Designing a minibinder against a DUF6985 domain

The target is a DUF6985 domain-containing protein from Bacillota, and the sequence used may be just one domain of it.

Target sequence: MSKCKITIWDRAFDLSVAYECYSGEEILESQKEAFAMVEDNAKEVAESLEAVKKYVRKTGAGQLADDGIENIFKYVMPKSIFVPHTKKHRIAAIMCSYKFDMEHGIAVVFENGKFKKVGTQDIVL

Starting design, a 65-residue minibinder: QKKFLINPEQYKGMPARLLRLLLEVLLRRHGGEYAPEIRAMLAEAEAAQAEEEEQEKKEFEEAEQ

This is the structural model for those sequences.
């Protein structure tokens, strides 16, 4: 089990880090690099906030108390980091619970340490 | 054969939602030979997710305060 301490949207978290890995196999170097690039890129994590707010306004339309979303943690809560098993791309995602879709949550996806996209957690599985 | 199973050391302590979604993918990929094993793990993850979702709802309610 891996853990990391990471600041996400101005709040400190202690999150588990899960590497997609089959039994009897080892984590790829590319997976370790993918996590390290996110851990080393606090600016990219901070800058993902506006994209996450846009996603919440779009998918939660009509359910928001404040379209400006003053406190993102009313709707989205980081829970873990997931690193899919990819060889070419260094992909890692912050996996969050999502008030308006508890079943599928939110994934905030980074590629090579740069923010890439927001979607349901399925998009990295 | 080993490629179908989750390495337990990498998933210890992960949110049940993530485990459930991953197991659903594995079931679609490997449902024949390993379906009973995957379904058993999935049932456990689903029950744990229900409990975690109740806690998450409370977290969101508290954040609105």
């Amino acid at each position: 089990m891996s853990k990391c301490k990471i600041t996400i949207w101005d709040r400190a978290f202690d999150l588990s880090v899960a590497y997609e890995c089959y039994s009897g196999e080892e984590i790829l170097e590319s997976q370790k690099e993918a996590f390290a690039m996110v851990e080393d890129n606090a600016k990219e994590v901070a800058e993902s906030l506006e994209a996450v707010k846009k996603y919440v306004r779009k998918t939660g339309a009509g359910q928001l108390a404040d379209d400006g979303i003053e406190n993102i943690f009313k709707y989205v809560m980081p829970k873990s980091i997931f690193v899919p098993h990819t060889k070419k791309h260094r992909i890692a995602a912050i996996m969050c619970s999502y008030k308006f879709d508890m079943e599928h949550g939110i994934a905030v996806v980074f590629e090579n340490g740069k923010f890439k996209k927001v979607g349901t957690q399925d998009i990295v599985l | 054969q080993k490629k179908f199973l989750i390495n337990p050391e990498q998933y210890k302590g992960m949110p049940a939602r993530l485990l459930r979604l991953l197991l659903e993918v594995l079931l679609r990929r490997h449902g024949g030979e390993y379906a009973p094993e995957i379904r058993a793990m999935l049932a456990e993850a689903e029950a744990a997710q229900a409990e975690e979702e109740e806690q998450e709802k409370k977290e969101f309610e508290e954040a609105e305060q």

The starting design touches the target in three regions. Its N-terminal loop and first helix lie along the target's Ala18 to Ser23. From helix 2, binder Leu18 rests on the target's Phe82 and Leu125, while binder Arg17 and Arg20 hydrogen-bond to the backbone of the target's Met102 and Glu103. From helix 3, binder Phe60 settles between the target's Lys74 to Met77 and its Ser97, Tyr98, Lys99 and Met102. Nearby, binder Glu59 and Glu64 form salt bridges with the target's Lys79 and Lys99, respectively.

All structures and outcomes here are a model's predictions, not laboratory measurements. Each mutant is built on, and compared with, the current lead, meaning the best design so far.

1. We try V25G, E56D and A63I together; binding to the target drops, per the model. In helix 2, Gly25 gives up a marginal contact with the target's Leu125. In helix 3, Asp56 forms a salt bridge with the target's Lys79, and Ile63 reaches the target's Phe73. Glycine tends to destabilize helices, which may outweigh these gains, but the three effects cannot be separated.

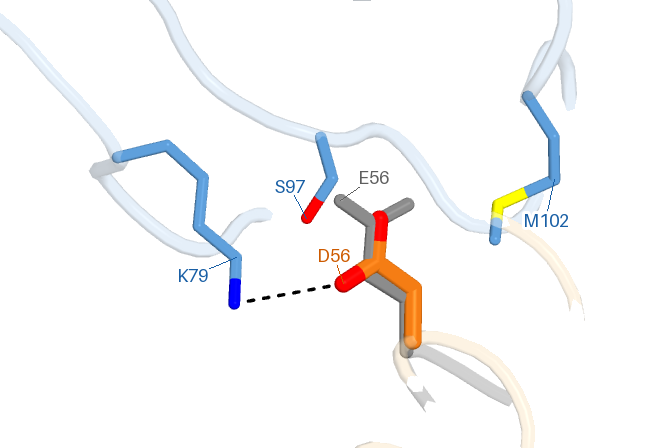
E56D beside the target's Lys79, Ser97 and Met102, with the old side chain in gray, the new one in orange and target residues in blue. Here and below, any dashes link polar atoms that lie close in one sampled model; a bond that most other predictions lack is treated as absent in the text.

2. When it comes to F60H, predicted binding stays about where it was. Histidine loses the packing against the target's Tyr98 and Met102, but hydrogen-bonds to the target's Ser97 and to the backbone of its Phe73 and Lys74. These polar contacts plausibly repay the lost packing. The current lead keeps Phe60.

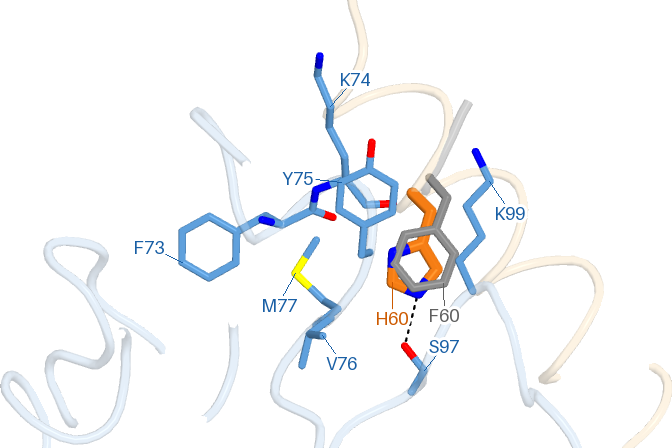
F60H among the target's Phe73 to Met77, Ser97 and Lys99.

3. The K2R, L19F, A47E mutant's predicted affinity is essentially maintained. Binder Lys2 only grazes the target's Tyr22 and Ser23, and none of the new side chains makes a lasting contact. Positions facing away from a partner often tolerate change. None of these changes is kept.

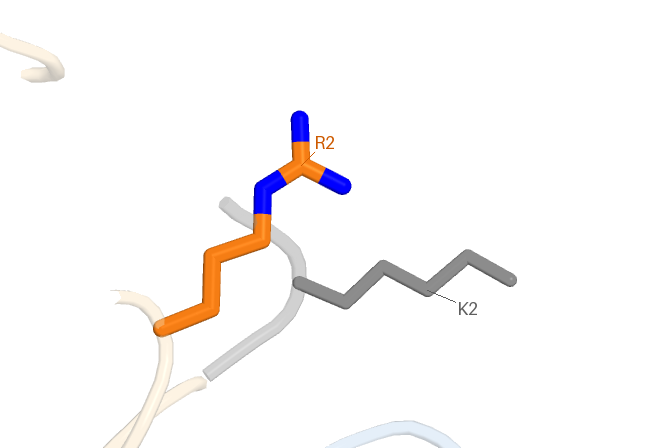
K2R, with the old binder laid onto the new pose and no target residue close enough to draw.

4. The model suggests that F60W hinders recognition of the target. Like histidine, tryptophan loses the target's Tyr98 and Met102, but it gains no hydrogen bonds in return. Binder Arg17 and Leu18 also lose some packing, so the larger ring may disturb how the whole binder sits.

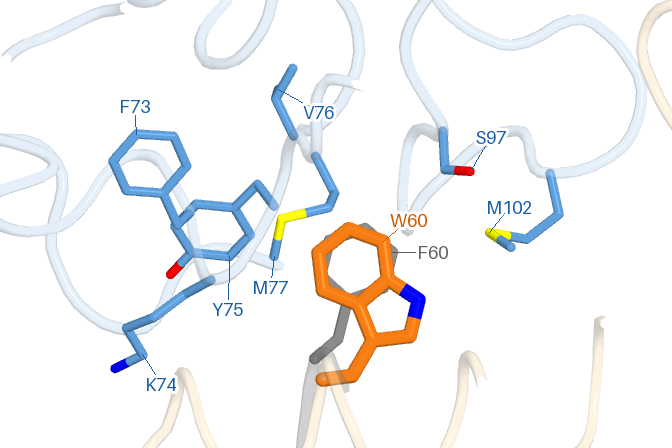
F60W among the target's Phe73 to Met77, Ser97 and Met102.

5. Computed for L18F: weaker binding to the target. This helix 2 residue still touches the target's Phe82 and Leu125, and now also its Met95, Gln121 and Val124. The contacts do not explain the loss, though a rigid ring may fit this hydrophobic patch less comfortably than leucine. Touching more is not necessarily fitting better.

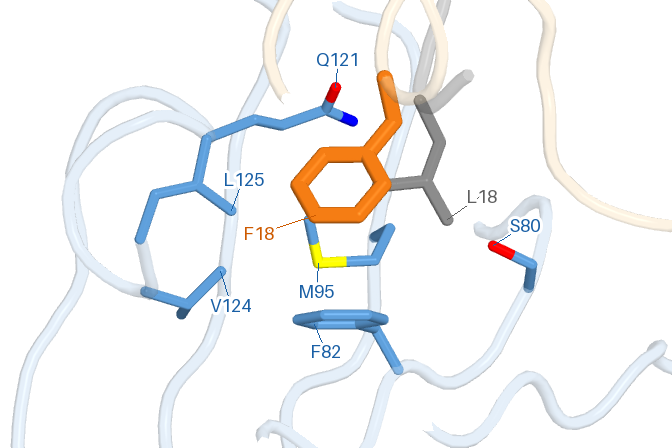
L18F with the target's Phe82, Met95, Gln121, Val124 and Leu125.

6. The R17Q mutant shows much the same predicted binding. Arginine lies against the target's Ser97, Glu103 and His104 and hydrogen-bonds to the backbone of its Met102. Glutamine instead bonds to the target's Glu103 backbone and Gln121. Hydrogen bonding may therefore matter more here than positive charge. Arg17 stays.

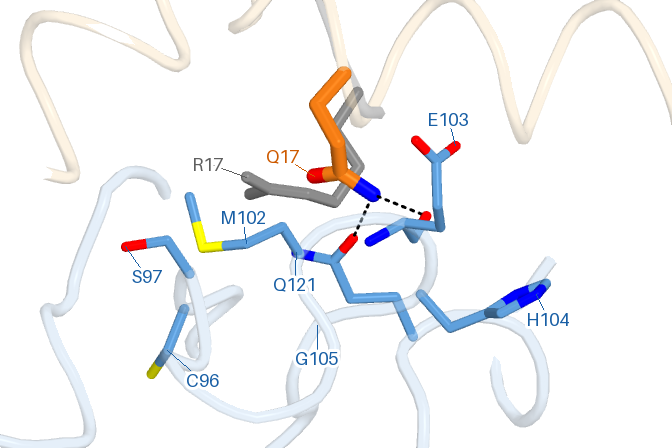
R17Q near the target's Ser97, Met102, Glu103, His104 and Gln121.

7. We try G13A; binding rises, per the model. Glycine, in helix 1, hardly meets the target's Met1 and Ser16. Alanine packs against the target's Ala18, and its backbone hydrogen-bonds to the target's Ser16. The added methyl group probably both fills a small space and steadies the helix. This mutant becomes the current lead.

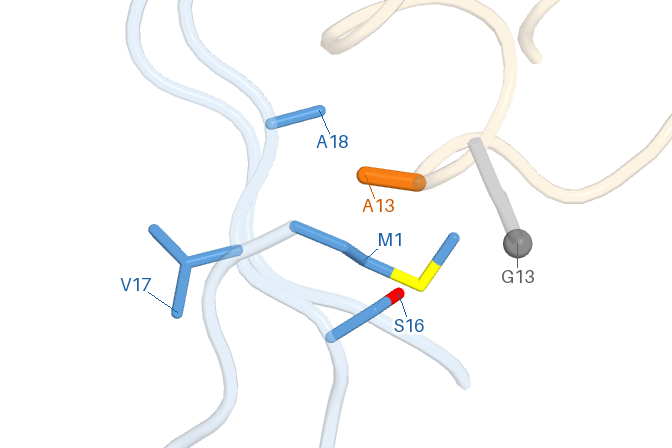
G13A beside the target's Met1, Ser16, Val17 and Ala18.

8. With Q49M and E64K, predicted binding gets much worse. In helix 3, Met49 loses glutamine's faint contact with the target's Met102 and Glu103. Lys64 gives up the salt bridge to the target's Lys99 and only brushes its Asn71 and Lys74. A positive charge placed near the target's lysines is the likelier cause, although it is not tested alone.

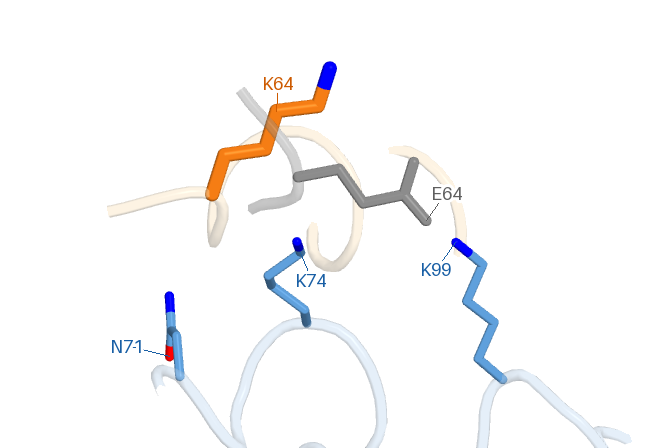
E64K near the target's Asn71, Lys74 and Lys99.

9. The F60L mutant's predicted affinity decreases. Leucine holds on to the target's Tyr75, Val76 and Lys99 but no longer reaches its Lys74, Met77, Ser97, Tyr98 or Met102. Hydrophobicity alone seems insufficient, and a flat ring appears to span this site better.

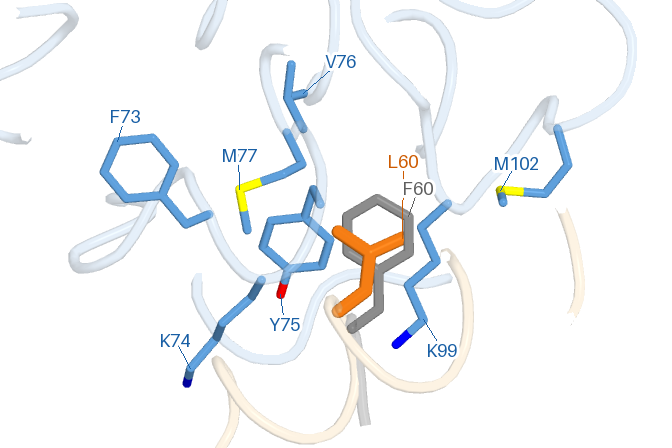
F60L among the target's Phe73 to Met77, Lys99 and Met102.

10. The model suggests that L18M with L21W greatly hinders recognition. Met18 trades the target's Leu125 for its Met95. Trp21 leaves the target's His104 for Gln121, Asp122 and Leu125, hydrogen-bonding to Asp122. Meanwhile, binder Arg17 and Arg20 lose their bonds to the target's Met102 and Glu103 backbone, despite finding other contacts. The pair may push helix 2 out of position.

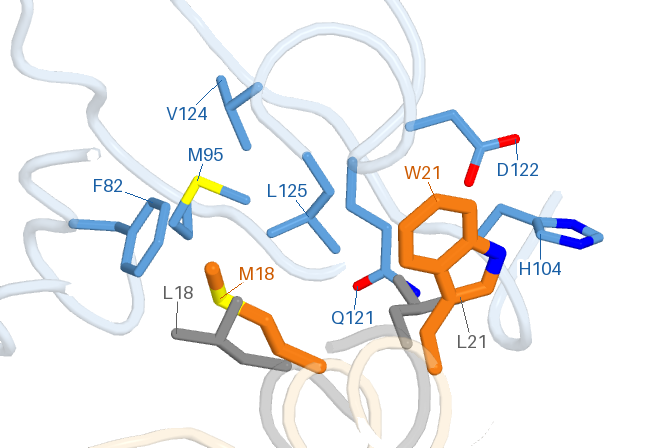
L18M and L21W with the target's Phe82, Met95, His104, Gln121, Asp122 and Leu125.

11. Computed for L22F: essentially unaltered binding. Leucine, in helix 2, only skims the target's Glu20 and Leu125, while phenylalanine rests on that glutamate. This looks like a rim position with room for a ring but little reward for it. The change is not adopted.

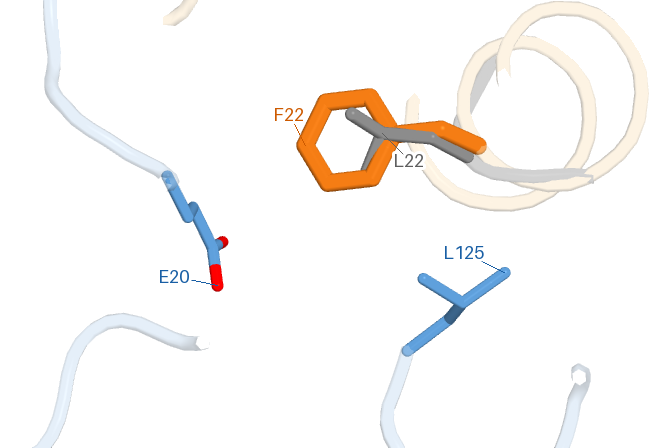
L22F beside the target's Glu20 and Leu125.

12. The E56D, F60M mutant shows poorer predicted binding. Asp56 gains a salt bridge with the target's Lys79 and a hydrogen bond to its Ser97, but leaves its Met102. Flexible Met60 misses the target's Val76, Ser97 and Tyr98. Losing the ring is a plausible cause, as with F60L, but Asp56 also appeared in mutant 1 and may share the blame.

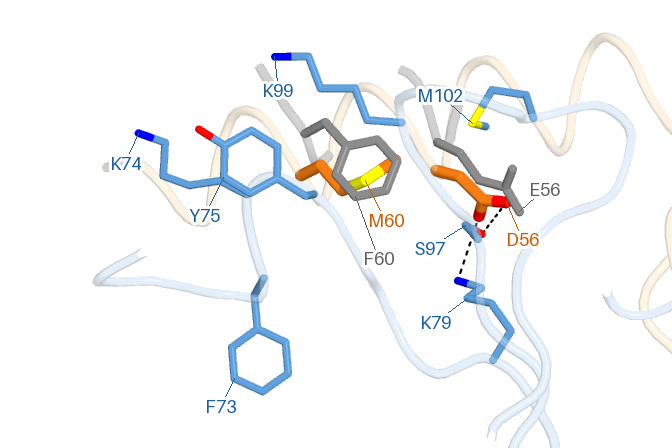
F60M and E56D with the target's Lys74, Tyr75, Lys79, Ser97, Lys99 and Met102.

13. We try L5P with N7D; binding rises, per the model. In the N-terminal loop, Pro5 packs against the target's Tyr22, and the backbone hydrogen bond to the target's Ser23 passes from binder residue 5 to binder Phe4. Asp7 keeps asparagine's backbone pairing with the target's Cys21, touches its Ser23 and adds a hydrogen bond to its Gly24 backbone. Proline may stiffen the loop while aspartate pins it down, though neither can claim the credit alone. Both join Ala13 in the current lead.

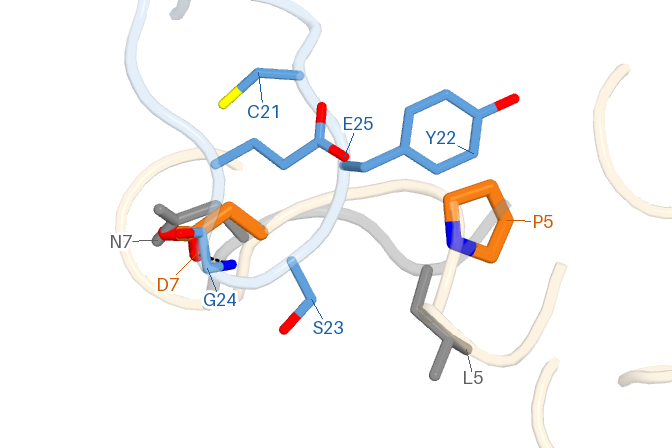
N7D and L5P along the target's Cys21 to Glu25.

14. When it comes to L18F with F60L, predicted binding gets far worse. Phe18 again reaches the target's Gln121 and Val124, while Leu60 again retains only the target's Tyr75, Val76 and Lys99. Binder Asp7 and Arg17 also lose hydrogen bonds to the target's backbone. Each change was unfavorable alone, and their costs appear to accumulate.

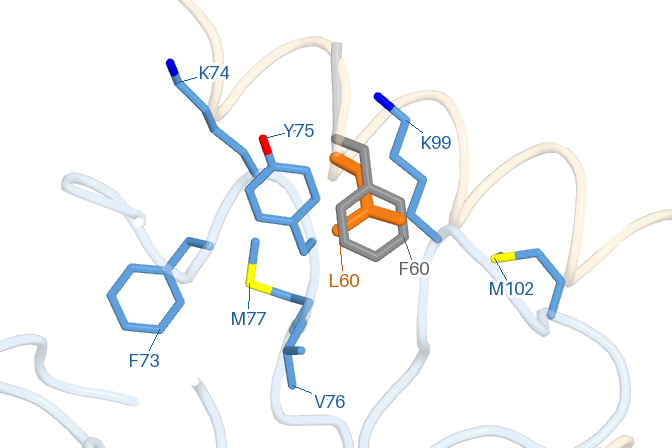
F60L within the site lined by the target's Phe73 to Met77, Lys99 and Met102.

15. The P15T, L18F, F60L mutant's predicted affinity is roughly maintained. It differs from mutant 14 only at residue 15, in the loop before helix 2, so threonine seems to offset the other changes. The contacts do not show how: proline packs on the target's Ser80, threonine scarcely touches it, and Leu60 regains only the target's Lys74. A more flexible loop might let the helices resettle. The current lead is unchanged.

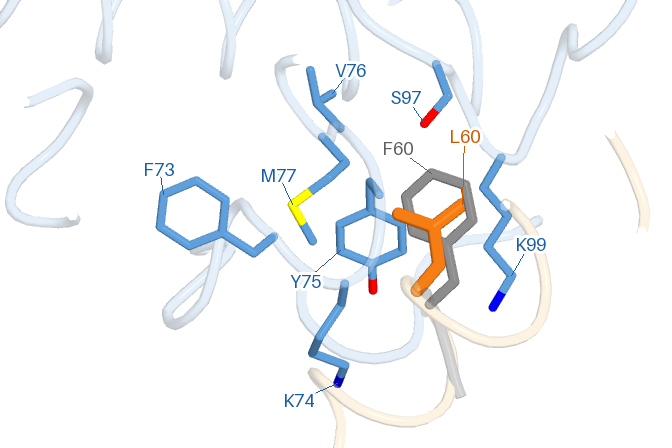
F60L with the target's Phe73 to Met77, Ser97 and Lys99.

16. The model suggests that L22F, now on the newer lead, has little effect on recognition. Leucine here contacts the target's Leu125, and phenylalanine adds its Glu20 and Phe82. As in mutant 11, the extra packing brings no clear benefit, and Leu22 stays.

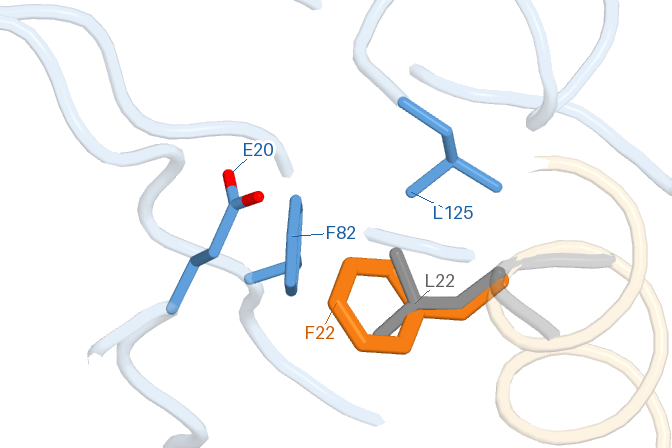
L22F with the target's Glu20, Phe82 and Leu125.

17. Computed for V25T with E59K: weaker binding. Thr25 preserves valine's contact with the target's Leu125, though with a more polar side chain. Lys59 replaces a salt bridge to the target's Lys79 with a nearby like charge. Repulsion is the natural suspect, even though binder Glu56 now pairs with that lysine, but the threonine may contribute.

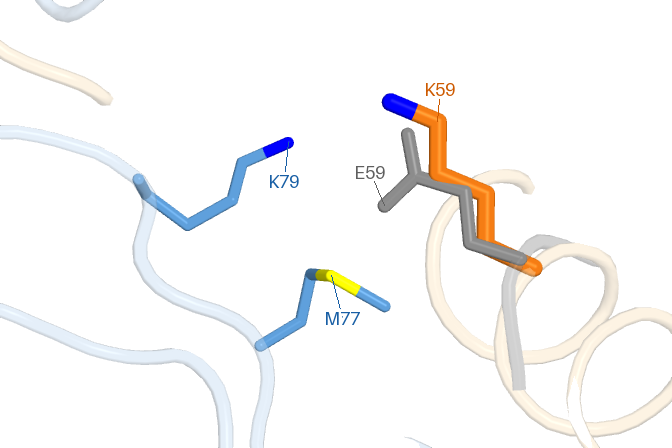
E59K near the target's Met77 and Lys79.

18. The Q10M, V25M, E64Q mutant shows poorer predicted binding. In helix 1, Met10 spreads over the target's Tyr19 to Cys21 but forfeits glutamine's hydrogen bond to the Tyr19 backbone. Met25 still touches the target's Leu125. Gln64 exchanges the salt bridge with the target's Lys99 for a hydrogen bond to its Lys74 backbone. Binder Asp7 also loses its bond to the target's Gly24. Any of these polar losses could matter.

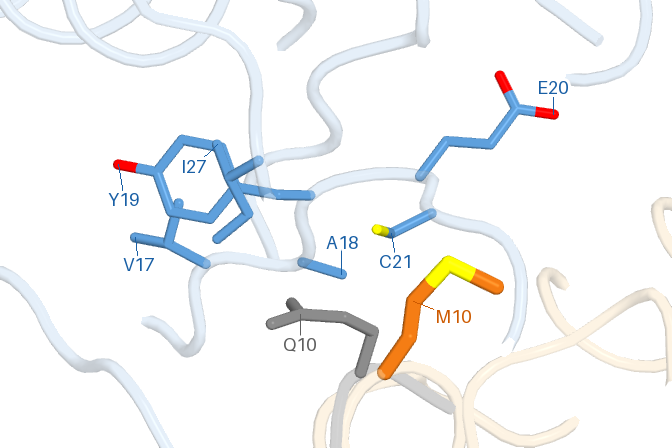
Q10M beside the target's Val17 to Cys21 and Ile27.

19. We try E53V, Q55E and A63E, all in helix 3; binding rises, per the model. Val53 keeps the contact with the target's Met102, now with a hydrophobic side chain, and residue 55 remains out of steady contact. Alanine at 63 met only the target's Asn71 and Phe73. Glu63 engages both, adds packing on the target's Lys74 and Met77, and forms a salt bridge with its Arg11. That extra acid beside a basic surface is the most visible explanation, but it is not isolated. All three changes are kept.

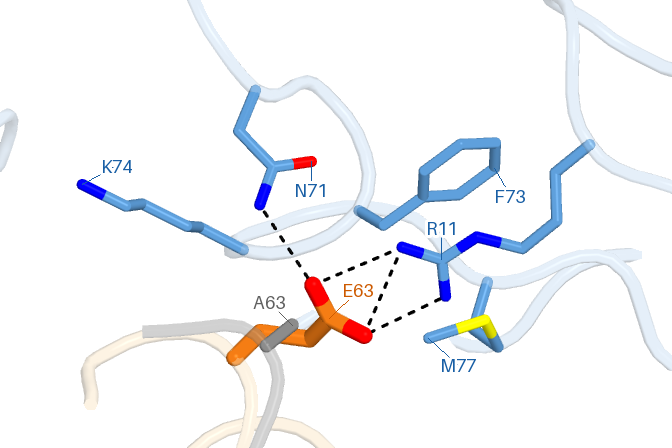
A63E with the target's Arg11, Asn71, Phe73, Lys74 and Met77.

Mutant 19 is the best design overall, carrying L5P, N7D, G13A, E53V, Q55E and A63E. It is predicted to bind far better than the starting design, and the model is confident in its interface.

Final design: QKKFPIDPEQYKAMPARLLRLLLEVLLRRHGGEYAPEIRAMLAEAEAAQAEEVEEEKKEFEEEEQ

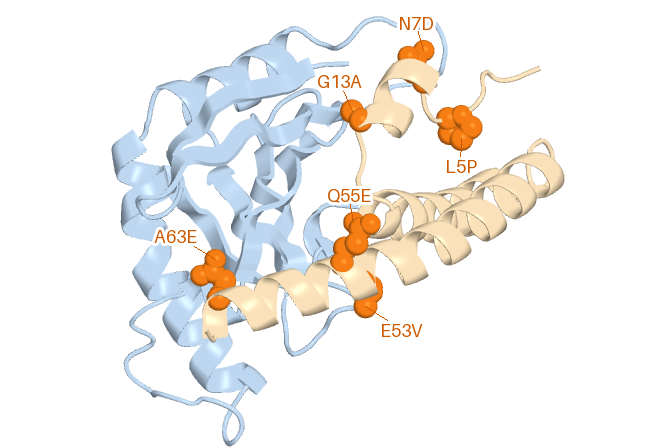
The whole final complex, with the target in pale blue, the binder in pale orange and the side chains that differ from the start as orange spheres.

What does this target want from a binder? On helix 3, the predictions favor a modest aromatic ring at position 60: phenylalanine, with histidine about equal. They favor acids around it, with binder Glu59, Glu63 and Glu64 facing the target's Lys79, Arg11 and Lys99, although these positions were only changed alongside others.

On helix 2, they favor leucine at 18 against the target's Phe82, Met95 and Leu125, and a hydrogen-bonding side chain at 17, either arginine or glutamine. Near the N-terminus, they favor alanine over glycine at 13, and binder Pro5 with Asp7 in a loop that pairs with the backbone of the target's Cys21 to Gly24.

The predictions argue against lysine at 59 or 64, tryptophan or an aliphatic side chain at 60, and added bulk at 18 and 21, with the caveat that Thr15 appears to offset Phe18 and Leu60 together. They give no reason to enlarge residue 22 merely to touch more of the target.